Mutating an antibody Fv against a DUF5824 domain-containing protein

The starting design is an antibody Fv modelled against a DUF5824 domain-containing protein, with each chain numbered sequentially.

Target: MAAPEKYQKMFGAERANKIYRRGLGAYYSSGSRPKMSAHQWAVARLKAHAKGKSTVKKADADLFRKKKA

Starting design: VH: QVQLVQSGGEVKKPGASVKVSCKASGYNLEFDIVSWVRQAPGQGLEWMGWIIAVFGTTKYAQKVQGRVSMTIDTHTSTANMELRSLRSDDTAVYYCAKRELQIVPIPNYEDKYVWGQGTTVTVSS VL: DVVMTQSPLSLPVTLGQPASISCRSSQSLVGSGGNTFLSWFQQRPGQSPRRLIYKASNRASGVPDRFSGSGSGTDFTLKISRVEAEDVGVYYCMQSAQDALTFGGGTKVEIK

Co-folded model of the target and the binder:
Amino acid sequence: MAAPEKYQKMFGAERANKIYRRGLGAYYSSGSRPKMSAHQWAVARLKAHAKGKSTVKKADADLFRKKKA
Amino acid sequence: QVQLVQSGGEVKKPGASVKVSCKASGYNLEFDIVSWVRQAPGQGLEWMGWIIAVFGTTKYAQKVQGRVSMTIDTHTSTANMELRSLRSDDTAVYYCAKRELQIVPIPNYEDKYVWGQGTTVTVSS
Amino acid sequence: DVVMTQSPLSLPVTLGQPASISCRSSQSLVGSGGNTFLSWFQQRPGQSPRRLIYKASNRASGVPDRFSGSGSGTDFTLKISRVEAEDVGVYYCMQSAQDALTFGGGTKVEIK
Repeated sequence: MAAPEKYQKMFGAERANKIYRRGLGAYYSSGSRPKMSAHQWAVARLKAHAKGKSTVKKADADLFRKKKA
Repeated sequence: QVQLVQSGGEVKKPGASVKVSCKASGYNLEFDIVSWVRQAPGQGLEWMGWIIAVFGTTKYAQKVQGRVSMTIDTHTSTANMELRSLRSDDTAVYYCAKRELQIVPIPNYEDKYVWGQGTTVTVSS
Repeated sequence: DVVMTQSPLSLPVTLGQPASISCRSSQSLVGSGGNTFLSWFQQRPGQSPRRLIYKASNRASGVPDRFSGSGSGTDFTLKISRVEAEDVGVYYCMQSAQDALTFGGGTKVEIK
């Protein structure tokens, strides 16, 4: 599965999809598990980035660093 | 550090509605689960439902399904629970409680439950 | 819904003595990641509840080490190694393995 197009436009396809896949992994480590799909968890991570939430910024900081020349 | 401050107690007649508010001043509830739990006099805790703000998804306990609505206004950082068609057995203290969605898994991380102070709703003829 | 059954309903204890509270669920509380979604809450007289134990055996921050949780699957125990006067109140187990959360009926701990 891939990140929704709005987040691919926002972050770039490669970065958005990496964030999305990390969100799928977080689905299995949740405490209480309301009936939310793995997709919804992955989208929540992308939404958190769009809102500048510090926890996801710290966790995914490697995906936002400039590449070395 | 978040505190949940609930609206004041209310006395209602059967058939009326009540709206209980739960405010988290200075905190964005968008990425939280807010649960509502009630406790009738001398009775145990009864879960009524939860709402996840980021998706607007709710789950309600079967006993109150159809009579309850839960919302979160992220601009005011306020969760609201409305219970309609009140009956005498709805007399209870109503609590809100929240925990953060653990969007990023952190090993050994404890999601703290934060509880409001409770709101007494009395339903009598 | 998952039925949570606590015993005893009332537990008179002597100060300084141990206390043990049982909670049983109608189905397994173990999730796909191997975590056990069982919490214990304490409600002192006139206060809001507070969580003592999460994931069956982890003490929440600020909870004294005289409280311990154990068990897995469907059978769970909360132990207080040496009861103090401040431990008076009602104790509830709660499952969060399913969407619909459910509490046990409560165990009232009193000093006799």

Heavy-chain CDR-H3 lies along the target's helices, from A26 to A59, while CDR-H1 meets a lysine-rich patch around target K51. CDR-H2 and the light chain flank the target loop from G31 to M36. Every structure and binding outcome here is a computational prediction, not a measurement.

Heavy-chain F55 rests on target M36, Q40 and A44, and heavy-chain L101 on target W41. Should I worry that F55H/L101R might wreck binding? Yes, binding is predicted to worsen sharply, and no reliable pose emerges. Two hydrophobic contacts turn polar together, so either could be responsible.

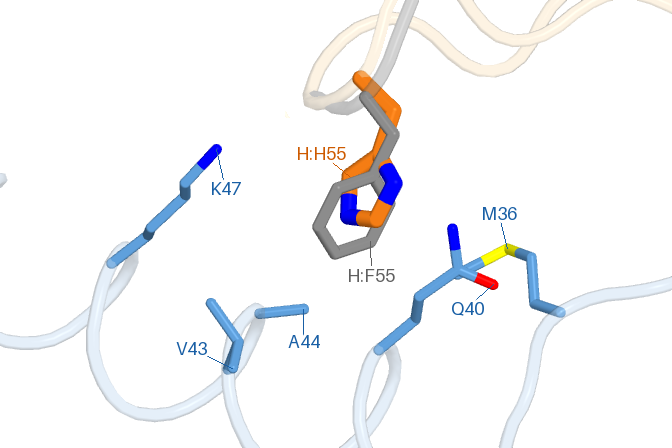
Heavy-chain F55H overlaid on the earlier pose near target M36, Q40 and A44, with the old side chain gray, the new orange and the target blue. These views use one predicted model apiece and draw its polar contacts as dashes; the text counts only contacts that most of the models share.

Heavy-chain L101 touches target W41, and heavy-chain V104 touches target V56 and A59. Does L101P/V104I qualify as an improvement? It doesn't; predicted binding falls steeply, with no dependable pose. Proline might distort CDR-H3, but the mutations are not separated here.

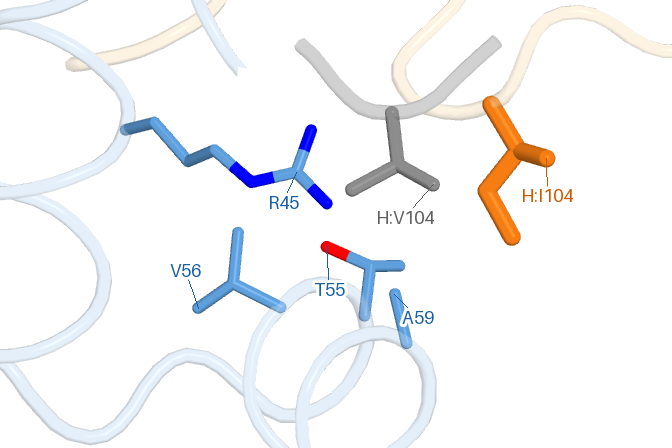
Heavy-chain V104I overlaid on the earlier pose near target V56 and A59.

Light-chain F37 and S96 lie against target G31 and S32, respectively. Is F37H/S96L predicted to bind more weakly or more strongly? Probably neither; the prediction is roughly equal. The histidine hydrogen-bonds to target S32, which the leucine only grazes, so gains and losses may cancel.

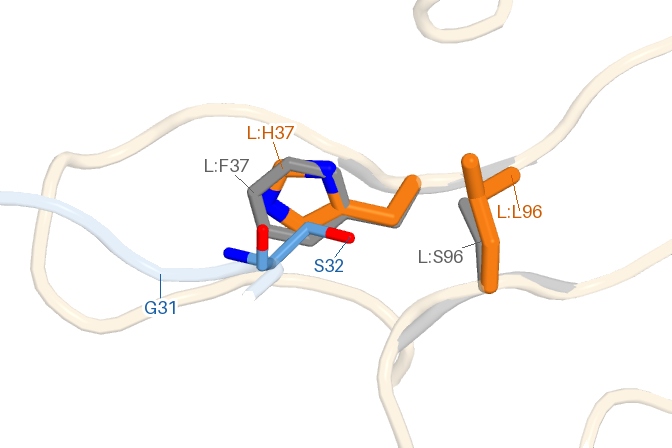
Light-chain F37H/S96L by target G31 and S32, with the old binder overlaid on the new pose.

Heavy-chain V54 leans on target K47, and light-chain S96 on target S32. Does heavy-chain V54W with light-chain S96F help or harm? It harms predicted binding badly, leaving no trustworthy pose. One or both large rings may crowd the interface.

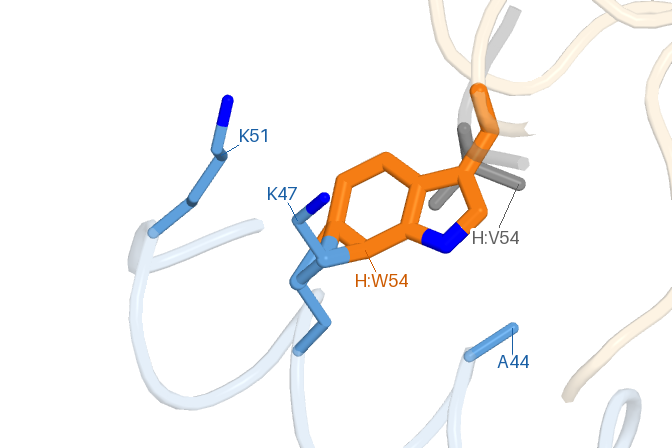
Heavy-chain V54W with target A44, K47 and K51.

Heavy-chain F31 sits among target K47, A48, K51 and K53, and heavy-chain I103 against target A44 and R45. Would binding suffer with F31W/I103W? Yes, it is predicted to suffer greatly, and the placement becomes uncertain. Tryptophan may be too bulky at either site.

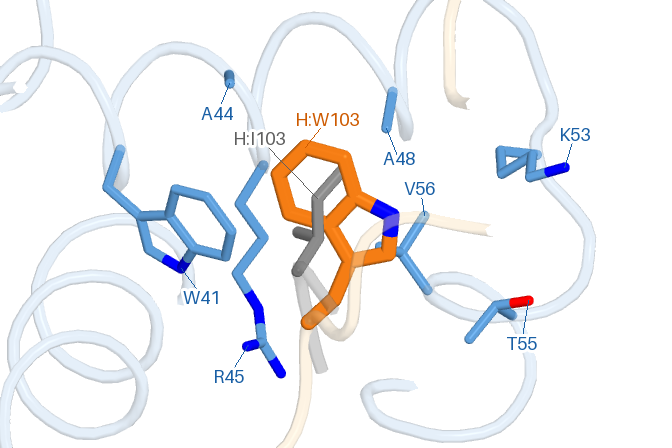
Heavy-chain I103W with target W41, A44, R45 and V56.

Heavy-chain W50 covers target P34, and heavy-chain F55 covers target M36, Q40 and A44. Is W50Y/F55H cause for worry? No, it seems to leave predicted binding alone. The tyrosine and histidine hydrogen-bond to the backbones of target K35 and Q40, respectively. The histidine still packs on target M36 and Q40, and heavy-chain L101 now reaches M36. This makes L101R the likelier problem in F55H/L101R.

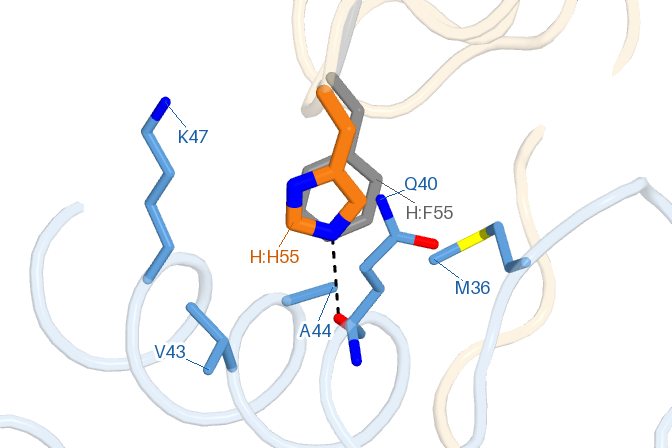
Heavy-chain F55H with target M36, Q40 and A44.

Heavy-chain T57 just brushes target Q40. Does T57H count as an improvement? It doesn't; predicted binding is flat. The histidine hydrogen-bonds to Q40, but perhaps only replaces bonds to water.

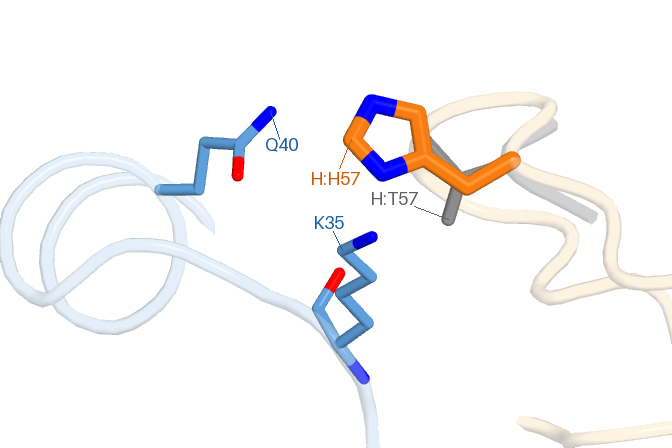
Heavy-chain T57H with target K35 and Q40.

Heavy-chain Q102 hardly reaches target W41. Is Q102P expected to bind more weakly or more strongly? Its predicted binding is stronger, and it becomes the best design so far. The proline packs on target G31 and W41, and its backbone hydrogen-bonds to W41. Heavy-chain I103 gains a backbone hydrogen bond to target R45, and light-chain N35 bonds to the backbone of target S29. Proline may hold CDR-H3 in a shape that fits.

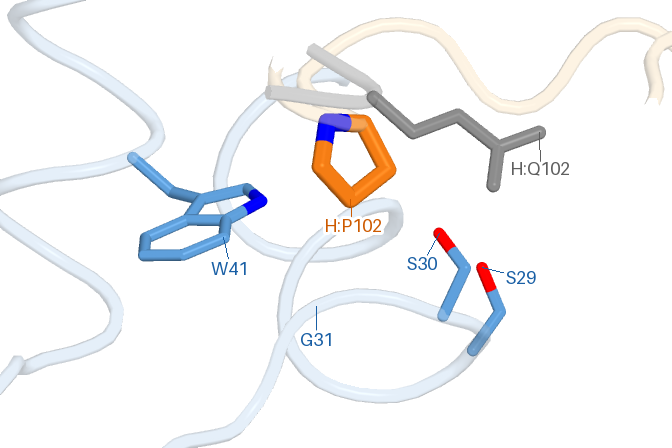
Heavy-chain Q102P with target S29, G31 and W41.

Heavy-chain F55 now contacts target M36, Q40, W41 and A44. Does F55E help or harm? It harms, with a large predicted loss. Glutamate keeps M36 and hydrogen-bonds to Q40 but loses W41 and A44. Since histidine was tolerated alongside W50Y, this largely nonpolar patch may prefer an uncharged ring.

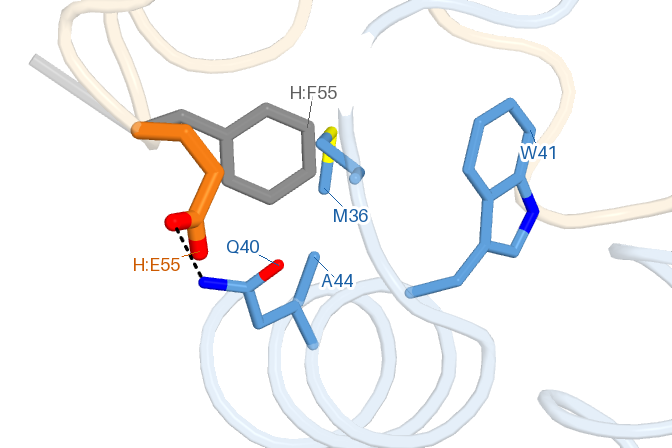
Heavy-chain F55E with target M36, Q40, W41 and A44.

Heavy-chain R99 sits near the like-charged target R33, which light-chain S96 skims. Would binding suffer under heavy-chain R99H with light-chain S96W? Yes, it is predicted to weaken. The histidine makes no lasting target contact, while the tryptophan packs on R33. Less repulsion and more packing both sound useful, so the contacts don't explain the loss.

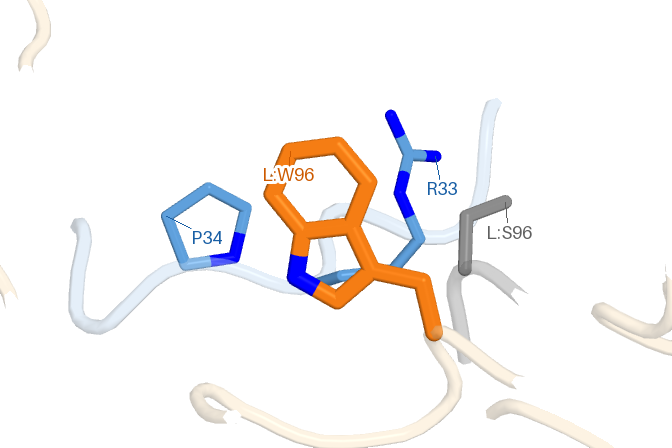
Light-chain S96W with target R33 and P34.

Heavy-chain K59 lies near the like-charged target K35, and heavy-chain P102 engages target G31 and W41. Should K59Y/P102V worry me? Yes, binding is expected to worsen. The tyrosine packs on K35, but the valine scarcely meets W41. Heavy-chain I103 also loses target W41, V56 and its backbone bond to R45. That fits proline shaping the loop, though K59Y may contribute.

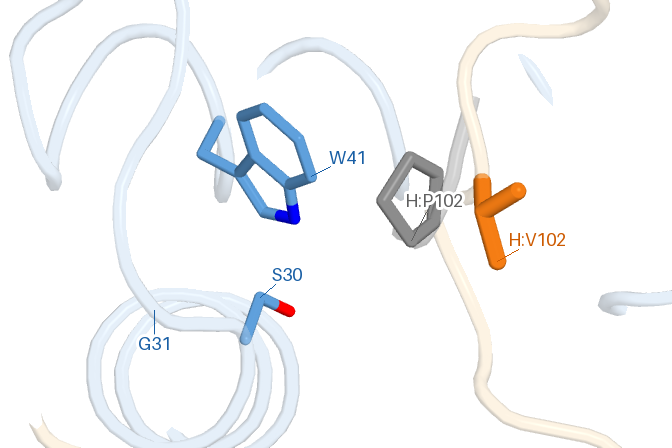
Heavy-chain P102V with target S30, G31 and W41.

Heavy-chain P105 rests on target A26, while heavy-chain I106 has no consistent target contact. Does P105G/I106D qualify as an improvement? It qualifies; predicted binding goes up, and both mutations join the best design so far. The glycine only grazes target A26 and S29, and the aspartate finds no steady partner, so contacts don't explain the gain. Loop flexibility or attraction to this positively charged target might.

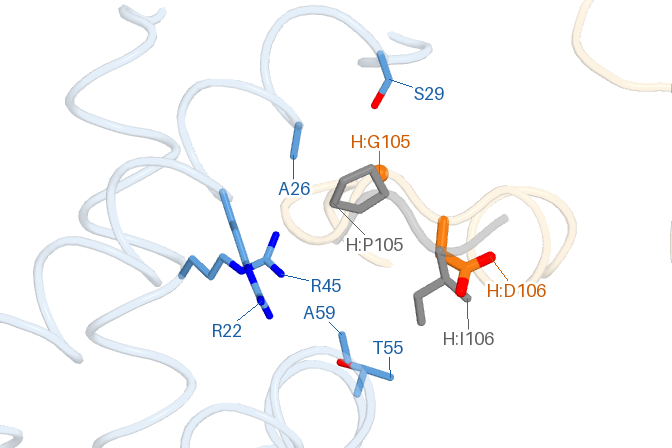
Heavy-chain P105G/I106D with target R22, A26, S29 and R45.

Heavy-chain V104 packs on target T55, V56 and A59, and its backbone hydrogen-bonds to target R45. Would predicted binding be weaker or stronger with V104I? Probably neither; the prediction is about equal. Isoleucine keeps T55 and A59 but loses the other contacts. This tolerance casts suspicion on L101P in the earlier pair, although the loop has since changed.

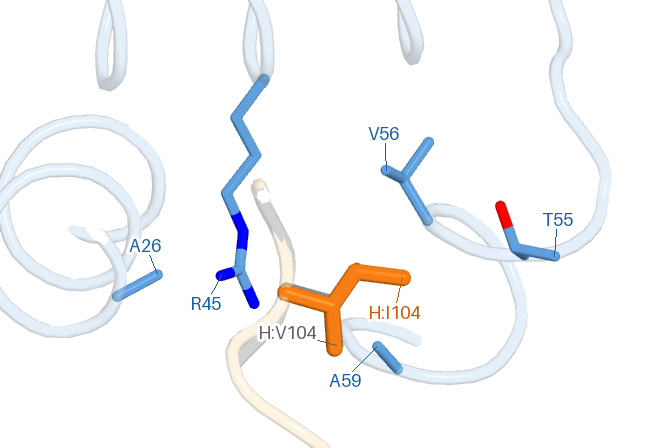
Heavy-chain V104I with target R45, T55, V56 and A59.

Heavy-chain F31 still nestles among target K47, A48, K51 and K53. Does F31W alone help or harm? It harms, and the predicted drop is large. Tryptophan keeps those contacts and adds target A44, but heavy-chain I103 loses its packing on target R45. The bigger ring may displace CDR-H3.

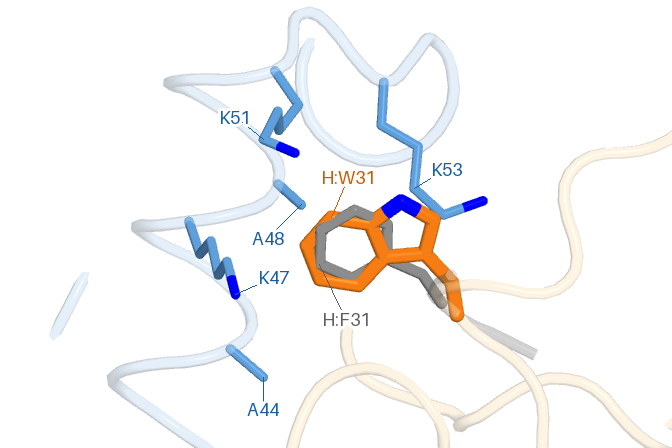
Heavy-chain F31W with target A44, K47, A48, K51 and K53.

Heavy-chain V54 lightly touches target A44 and K47. Would V54L make binding suffer? Yes, the prediction is weaker. Leucine packs on both, and light-chain D99 gains contact with target P34, but heavy-chain F55 loses target W41. Extra bulk may push the neighbouring ring away, which would also fit the design containing V54W.

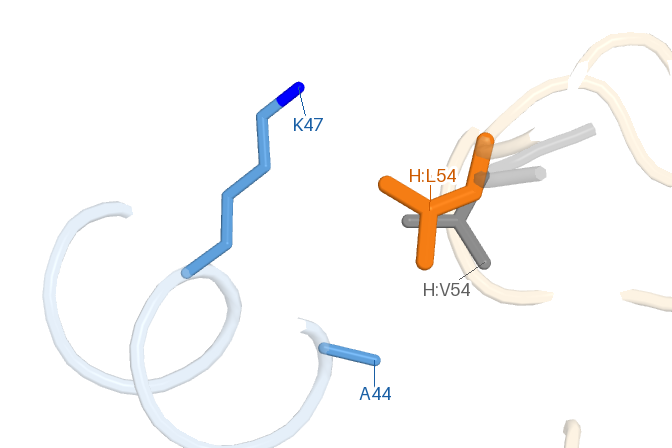
Heavy-chain V54L with target A44 and K47.

Heavy-chain T57 skims target M36, and light-chain S96 skims target G31, S32 and R33. Might heavy-chain T57V with light-chain S96D wreck binding? No, it is predicted to enhance it, and both mutations enter the best design so far. The valine still only brushes M36, and the aspartate only S32. Added negative charge may suit the target, but no salt bridge appears and neither mutation can be credited alone.

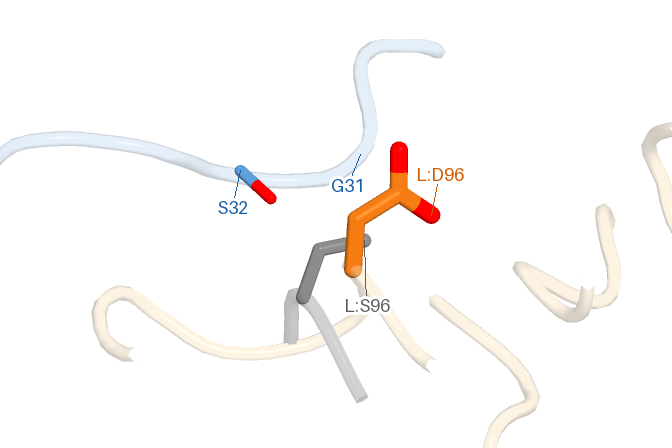
Light-chain S96D with target G31 and S32.

Heavy-chain F55 packs on target M36, Q40, W41 and A44, and heavy-chain Y109 on target K58. Is F55G/Y109R an improvement? It isn't; predicted binding drops sharply. The glycine offers only a backbone hydrogen bond to Q40, and the arginine grazes target T55. Heavy-chain I33, W50 and I52 pick up target K35, but CDR-H3 loses its salt bridge to target K53, a backbone bond to W41 and packing on R45. Removing a ring or adding positive charge could each unseat the binder.

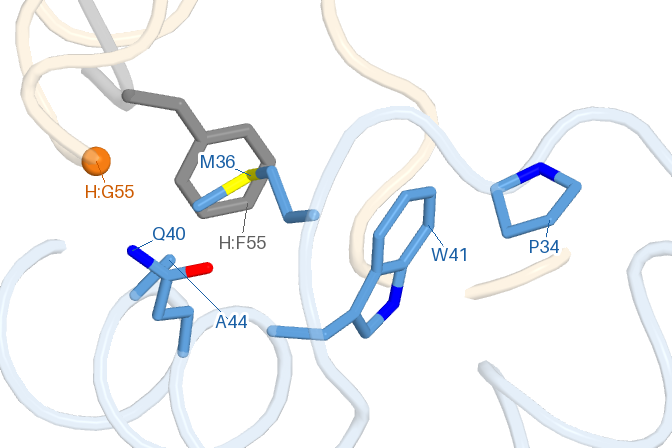
Heavy-chain F55G with target M36, Q40, W41 and A44.

The best design overall carries heavy-chain T57V/Q102P/P105G/I106D and light-chain S96D. It is predicted to bind far better than the start, with moderate confidence in the interface.

Final design: VH: QVQLVQSGGEVKKPGASVKVSCKASGYNLEFDIVSWVRQAPGQGLEWMGWIIAVFGVTKYAQKVQGRVSMTIDTHTSTANMELRSLRSDDTAVYYCAKRELPIVGDPNYEDKYVWGQGTTVTVSS VL: DVVMTQSPLSLPVTLGQPASISCRSSQSLVGSGGNTFLSWFQQRPGQSPRRLIYKASNRASGVPDRFSGSGSGTDFTLKISRVEAEDVGVYYCMQDAQDALTFGGGTKVEIK

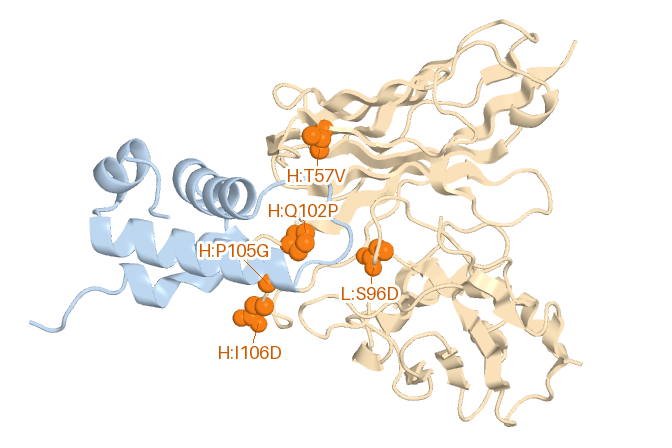
The final complex, with the target pale blue, the binder pale orange and the changed side chains as orange spheres.

What does this target want from a binder? The predictions favor a hydrophobic CDR-H3 tip: heavy-chain L101 and P102 against target W41, then I103 and V104 around target R45 and V56, secured by backbone hydrogen bonds. They favor phenylalanine at heavy-chain 31 among the target's lysines, an uncharged ring at heavy-chain 55 over target M36 to A44, and a compact valine at heavy-chain 54. Heavy-chain E30 and E100 supply salt bridges to target K47, K51 and K53. Heavy-chain W50 and I52 cover target P34, heavy-chain Y109 rests on target K58, and light-chain F37 meets target S30 and G31.

Aspartates at heavy-chain 106 and light-chain 96 also appear in favored designs, though only in paired mutations. The predictions discourage enlarging heavy-chain 31 or 54 and placing glutamate at heavy-chain 55. Less certainly, they discourage replacing heavy-chain L101 or P102, or trading the rings at heavy-chain 55 and 109 for glycine and arginine. An extra contact appears to be worth little if it disturbs its neighbours.